# Designing a minibinder against a Zhongshania cupin

The target was a cupin domain-containing protein from Zhongshania.

Target sequence: MMTKHQIATECLVLGPDQSATPVSVSPSLYQDLDLRFNDFKQHNLVALHHFDSDWQRWEIHPHGEEMVMLLEGEITVVLETPFGEQCQKLSSAGDYVVIPRNTWHTARTNTLAKVLFITPGEGTQHRAGE

Starting binder: QSAFEEAKIALKNIKYAKALEQPRWLAEFVEKLLEEEGEEFTDEEKEKVEEFLDFLEEKNGNFDDEEFDKKFDEIFNR

Backbone model:
């Protein structure tokens, strides 16, 4: 039987077997994801996040590409490249970018933004912003 | 699992959170756990949790994985 889910309170795990598993957001979410889904190897997490200011860290996803889709507000996605920062502003609902694997990235905004992510979470690392 | 272990797990999850939304929510969860289930913590356990919360507030999200892991270990494995 099909049941309704809400992305604000349940994220969705996409598996290598093409499964789609709702998982409740909880204080132990990331630990639970690693335990349940083989250290998130070849999995993607579909999750909604809200931002009202610049990220304080950079992230990197070594093993896959990440979709970042704007649902409300605006946000600027920033990539670190050998030649400097590359920026792309998302300002209309439905705007999205695909972040290449193994690429340090962050986001900047000065207003409330709702953003949907599809994240290849295996091996994600973080670096201080400034 | 104990309230102290719940607090440690929630704090560890902050490492993987995107930007500011998740750290605030997780920190508030831990603060509420201390308030509502405080008798489940020893004085030493409360001090450790509060010390790590102070570190997070001081950094305001501006830390890397190595800095996080080092501080977490220093506080919780002493």
């Amino acid at each position: 039987m099909m049941t309704k889910h809400q992305i604000a309170t349940e994220c969705l795990v996409l598996g290598p077997d093409q499964s789609a598993t709702p998982v409740s957001v909880s204080p132990s979410l990331y630990q639970d994801l690693d335990l349940r889904f083989n250290d998130f190897k070849q999995h993607n997490l579909v999750a909604l996040h809200h931002f009202d200011s610049d990220w304080q860290r950079w992230e990197i996803h070594p093993h896959g590409e990440e979709m970042v889709m704007l649902l409300e507000g605006e946000i600027t996605v920033v990539l670190e490249t050998p030649f400097g920062e590359q920026c792309q502003k998302l300002s209309s609902a439905g705007d999205y970018v695909v972040i290449p694997r193994n690429t340090w990235h962050t986001a900047r905004t000065n207003t409330l933004a709702k953003v949907l992510f599809i994240t290849p979470g295996e091996g994600t690392q973080h670096r201080a912003g400034e | 699992q104990s309230a102290f272990e719940e607090a440690k797990i929630a704090l560890k999850n902050i490492k993987y959170a995107k930007a500011l939304e998740q750290p605030r929510w997780l920190a508030e969860f831990v603060e509420k756990l201390l308030e509502e289930e405080g008798e489940e913590f020893t004085d030493e356990e409360k001090e450790k949790v509060e010390e790590f919360l102070d570190f997070l507030e001081e950094k305001n999200g501006n830390f890397d994985d190595e800095e996080f892991d080092k501080k977490f270990d220093e506080i919780f494995n002493r």

All structures and binding changes were predicted by computer rather than measured.

## 1. Q1M and N13D

Binder Gln1 had no stable target contact, while Asn13 touched target Ser28 and Tyr30 and hydrogen-bonded to the backbone of Pro27, Leu29 and Tyr30. Predicted affinity improved, and both edits were kept.

Asp13 bonded to the backbone of target Leu29, Tyr30 and Gln31. These residues begin a helix, whose exposed NH groups probably suit a negative carboxylate. Met1 still lacked a partner, though neither edit was tested alone.

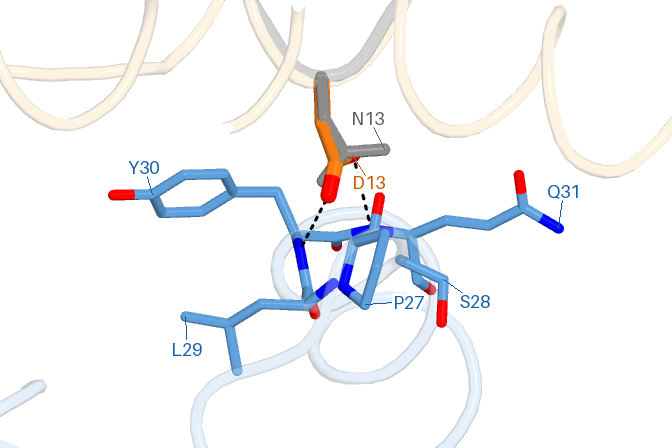
N13D beside target Pro27 to Gln31, with the old side chain gray, the new one orange and target residues blue. Dashes in these pictures mark polar contacts in a single prediction; only those that persist from model to model count as bonds in the text.

## 2. F29T and F63P

Binder Phe29 rested on target Pro27, and Phe63 on target Arg57. Against the best design so far, this variant's modelled hold was far looser, and it was dropped.

Thr29 still met Pro27, but Pro63 only grazed Arg57. Removing the aromatic rings likely sacrificed broad packing surfaces.

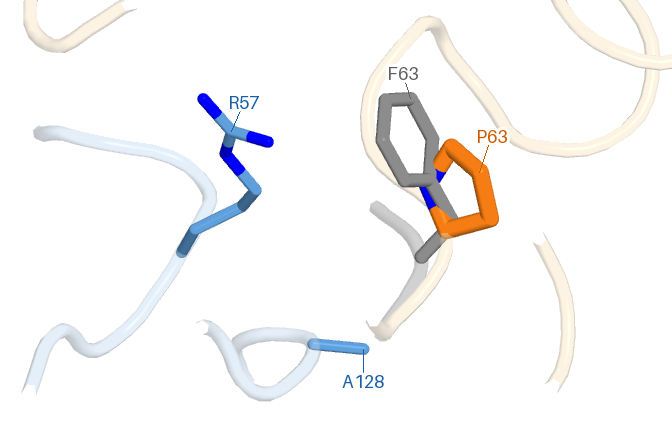
F63P near target Arg57 and Ala128.

## 3. L20N and D65E

Binder Leu20 skimmed target Asp52 to Asp54; Asp65 lay against target Gln125 and hydrogen-bonded to His126. In predicted binding, the pair was a step backward and was discarded.

Asn20 touched target Phe51 and bonded to Ser53. Glu65 kept some bonds to His126 but lost the one joining the two backbones, perhaps because the longer side chain shifted the main chain.

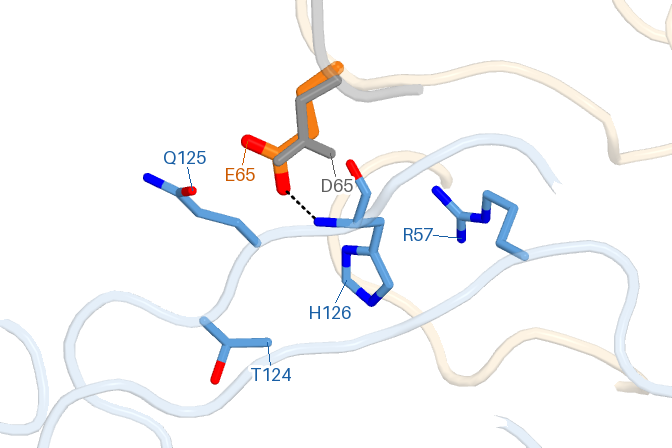
D65E near target Gln125 and His126.

## 4. A17I and L20K

Binder Ala17 bonded through its backbone to target Arg57, and Leu20 brushed target Asp52 to Asp54. The variant was predicted to bind far less readily and was set aside.

Ile17 kept its bond and reached target Tyr30, while Lys20 engaged target Ser53 and Gln56. However, binder Glu21 lost its contacts with target His50, suggesting that the larger residues displaced this segment.

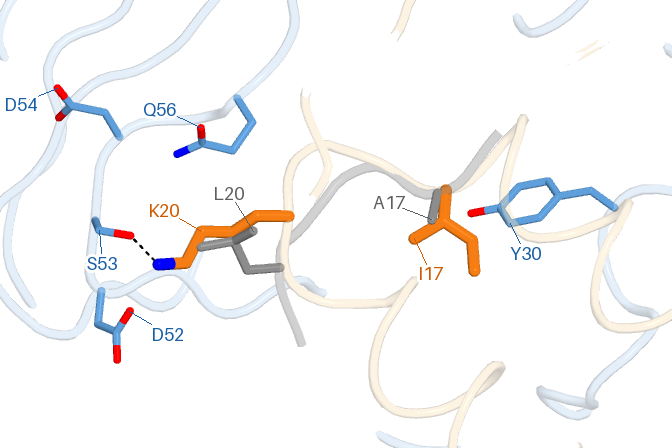
A17I and L20K near target Tyr30, Ser53 and Gln56.

## 5. Q22T and D64S

Binder Gln22 touched and hydrogen-bonded to target Tyr30, and Asp64 leaned on target Arg127. Computed affinity was roughly maintained, and the edits were not adopted.

Thr22 lost Tyr30 and only grazed target His49, while Ser64 still met Arg127. New hydrogen bonds from binder Ile9 and Asp13 to target Gln31 may have compensated.

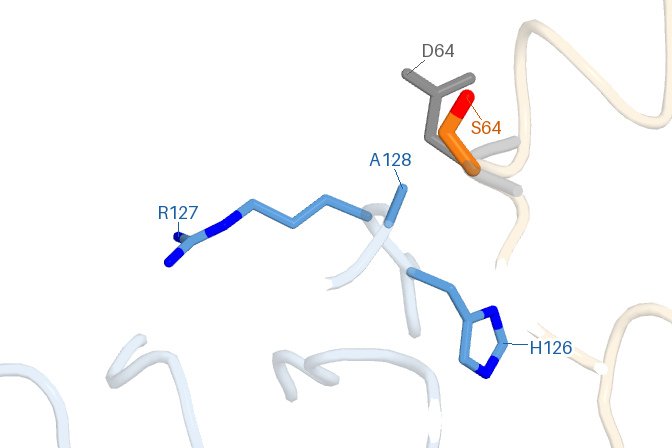
D64S near target His126 to Ala128.

## 6. E21K and D65E

Binder Glu21 touched target His50 and bonded to its backbone; Asp65 engaged target Gln125 and His126. The predicted hold was much looser than that of the best design so far, which stood.

No reliable binding arrangement emerged, so new contacts were unknown. Charge reversal at position 21 may have compounded a cost of lengthening residue 65.

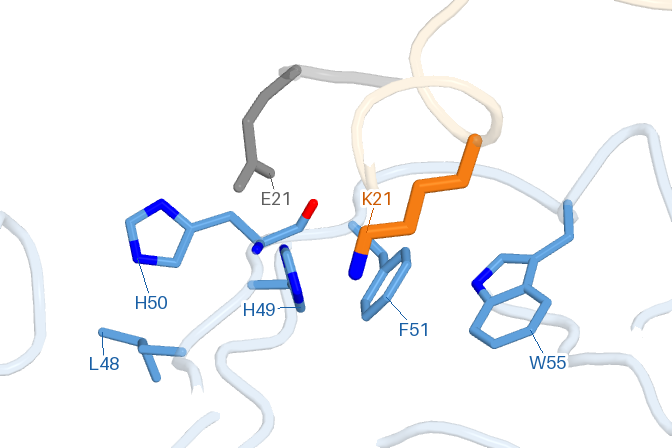
E21K laid onto the earlier pose, near target His49 to Phe51.

## 7. A10D and A19Y

Binder Ala10 lightly touched target Pro27, and Ala19 sat against target Phe51. For expected binding, this was a large step backward, and both alanines stayed.

The binder could not be placed with confidence. Tyrosine may have been too bulky beside Phe51, or aspartate too polar beside Pro27.

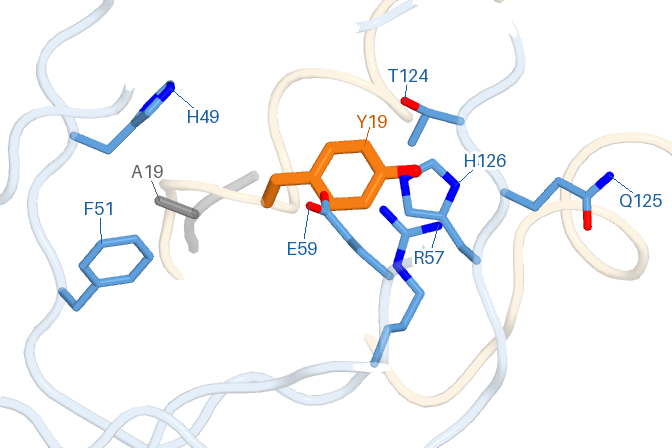
A19Y laid onto the earlier pose, near target His49, Phe51 and Arg57.

## 8. D13Y and Y16K

Binder Asp13 capped the target helix at Leu29 to Gln31, and Tyr16 lay against target Tyr30. The variant was computed to bind much less readily and was rejected.

Both new residues touched Tyr30, but position 13's hydrogen bonds vanished. Losing the helix cap was a plausible cause, although removing the ring at 16 could also have mattered.

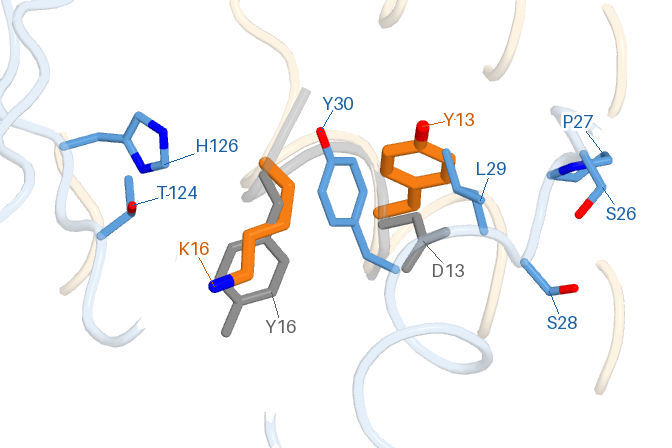
D13Y and Y16K near target Ser28 to Tyr30.

## 9. Q22V and D65E

Binder Gln22 hydrogen-bonded to target Tyr30, and Asp65 to target His126. Predicted affinity worsened greatly, and neither edit was retained.

Val22 lost Tyr30, Glu65 again lacked the backbone pairing with His126, and binder Asp64 left target Arg127. Every variant containing D65E fared worse, suggesting a preference for the shorter acid, though that edit was never isolated.

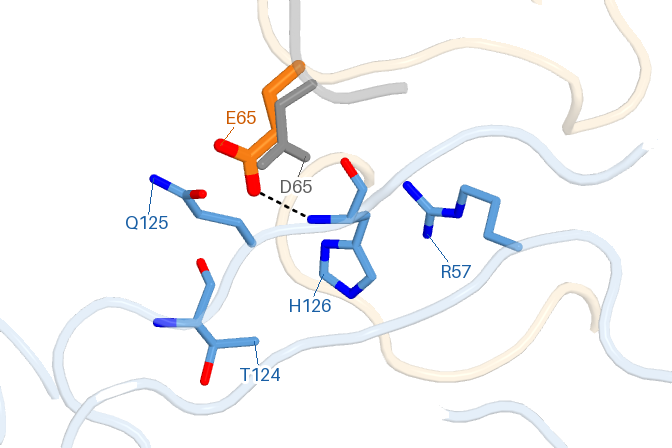
D65E beside target Thr124 to His126.

## 10. A10I and D64Y

Binder Ala10 grazed target Pro27, and Asp64 rested on target Arg127. The modelled hold was far looser, leaving the best design so far unchanged.

Ile10 packed against Pro27 and Tyr64 extended to target Ala128. Binder Asp65 gained a salt bridge to target Arg57 but lost its backbone pairing with His126, a loss that may have outweighed the additions.

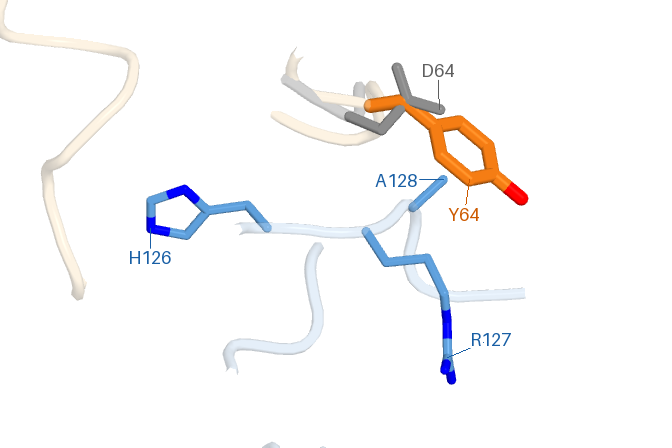
D64Y near target His126 to Ala128.

## 11. A19S and N62K

Binder Ala19 touched target Phe51, and Asn62 bonded to the backbone of target Gly129. In predicted binding, this was an improvement, and both edits were carried forward.

Ser19 remained against Phe51, while Lys62 lay along target Gln56 and bonded to the backbone of Glu130. Serine was probably small enough to fit, and lysine's reach and charge may have suited the acidic end of the target chain.

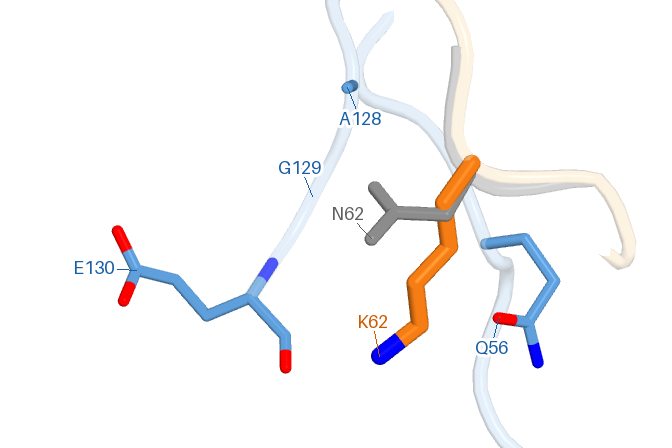
N62K near target Gln56, Gly129 and Glu130.

## 12. I14E and G61Y

Binder Ile14 bonded through its backbone to target Arg57, and Gly61 skimmed target Gln56 and Arg57. The variant was expected to bind far less readily and was dropped.

Its placement was too uncertain for contacts to explain the result. Replacing a hydrophobic helix residue or a flexible loop glycine might have disturbed the binder's own fold.

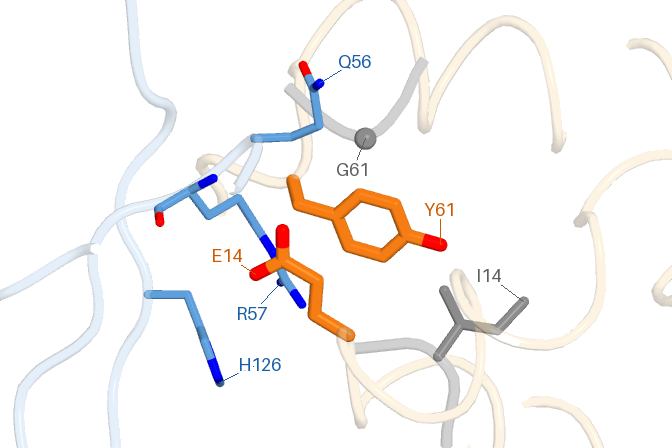
I14E and G61Y laid onto the earlier pose, near target Gln56, Arg57 and His126.

## 13. K15R and D64F

The backbone of binder Lys15 bonded to target Arg57 and His126, and Asp64 touched target Arg127. Computed affinity worsened, so neither edit stayed.

Arg15 preserved those bonds and Phe64 added target Ala128, while binder Lys18 traded target Phe51 for Trp55. These contacts gave no clear explanation, though both variants with a ring at 64 lost ground.

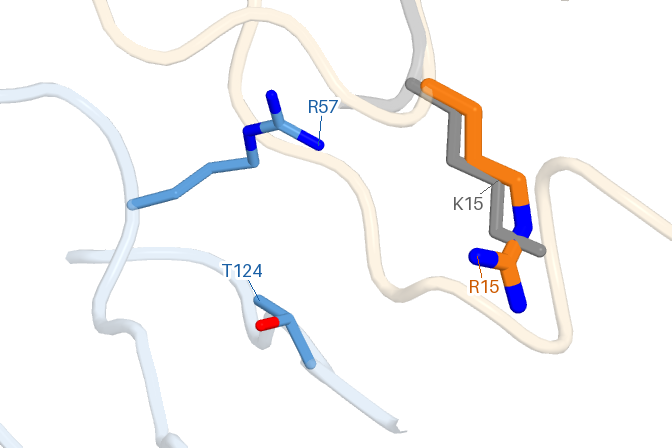
K15R near target Arg57 and Thr124.

## 14. K15E and F63L

Binder Lys15 made backbone bonds to target Arg57 and His126, and Phe63 lay against that same arginine. The predicted hold was far looser than that of the best design so far, and the variant was discarded.

No dependable pose was found. Charge reversal at 15, or losing the aromatic face against Arg57, could have been responsible.

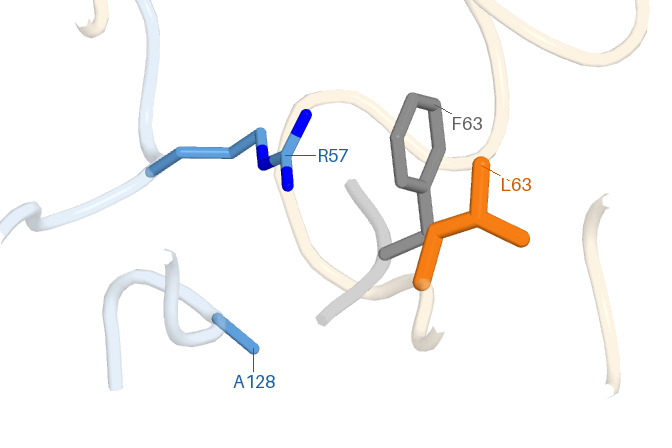
F63L near target Arg57 and Ala128.

## 15. I9Q and E21N

Binder Ile9 contacted target Ser28 and Gln31, and Glu21 hydrogen-bonded to target His50. In modelled binding, this was a step backward, and the edits were left behind.

Gln9 kept its neighbors and added a backbone bond to Gln31, but Asn21 scarcely reached His50. The shorter, neutral side chain may have been a poorer partner for histidine.

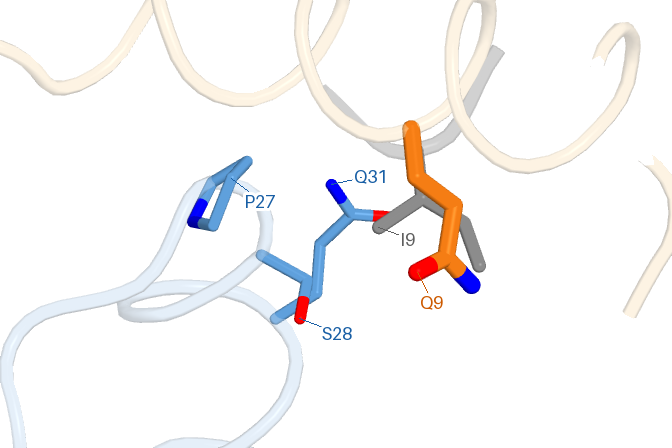
I9Q near target Pro27, Ser28 and Gln31.

## 16. P23M and N60L

Binder Pro23 had no lasting target contact, and Asn60 grazed target Gln56. The variant was predicted to bind more readily, and both edits were kept.

Met23 only brushed target Arg57, and Leu60 remained marginal at Gln56, so direct contacts explained little. Binder Trp25 newly reached target Val25; perhaps replacing proline let the binder's second helix settle differently.

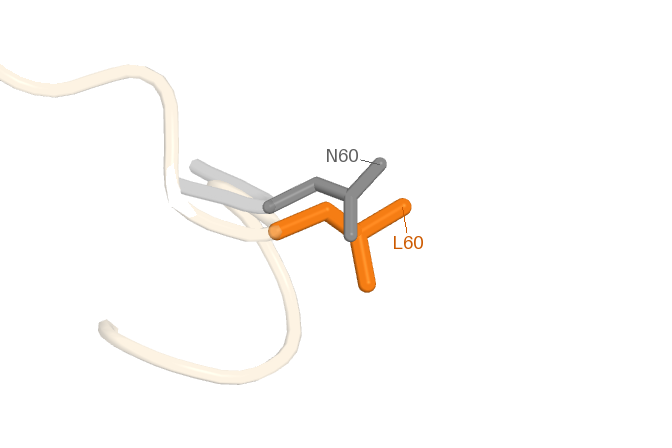
N60L, with no target residue close enough to draw.

## What this target wants from a binder

The best design overall carried Q1M, N13D, A19S, P23M, N60L and N62K. Its interface was confidently modelled, and its predicted binding was far better than the starting binder's.

Final binder: MSAFEEAKIALKDIKYAKSLEQMRWLAEFVEKLLEEEGEEFTDEEKEKVEEFLDFLEEKLGKFDDEEFDKKFDEIFNR

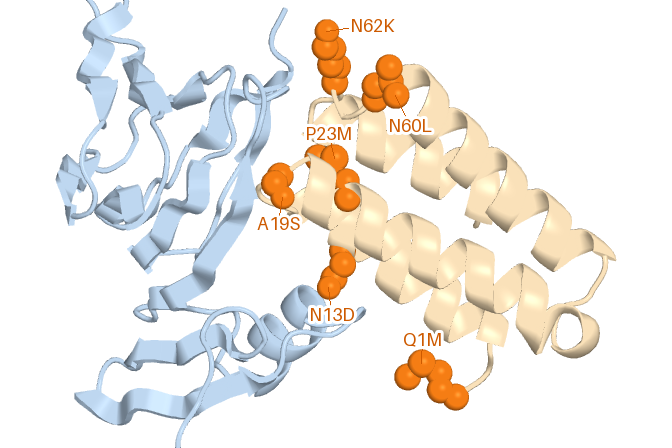
The final complex, with the target pale blue, the binder pale orange and changed side chains as orange spheres.

Because edits came in pairs, individual preferences remained inferences. The predictions favored aspartate at binder position 13, capping the target helix, and at 65, pairing with target His126. They also favored aromatic rings at 16, 29 and 63, against target Tyr30, Pro27 and Arg57 respectively.

Other preferences were a small residue at binder position 19 beside target Phe51, glutamate at 21 beside target His50, and lysine at 62 along target Gln56. Binder Lys18, never edited, formed salt bridges with target Glu59 and Glu66, while the binder backbone at 15 and 17 held target Arg57.

The predictions argued against charge reversal at binder positions 15 or 21, bulky rings at 19 or 64, and glutamate at 65. Added bulk was disfavored where it came with the loss of hydrogen bonds to target His50 or His126.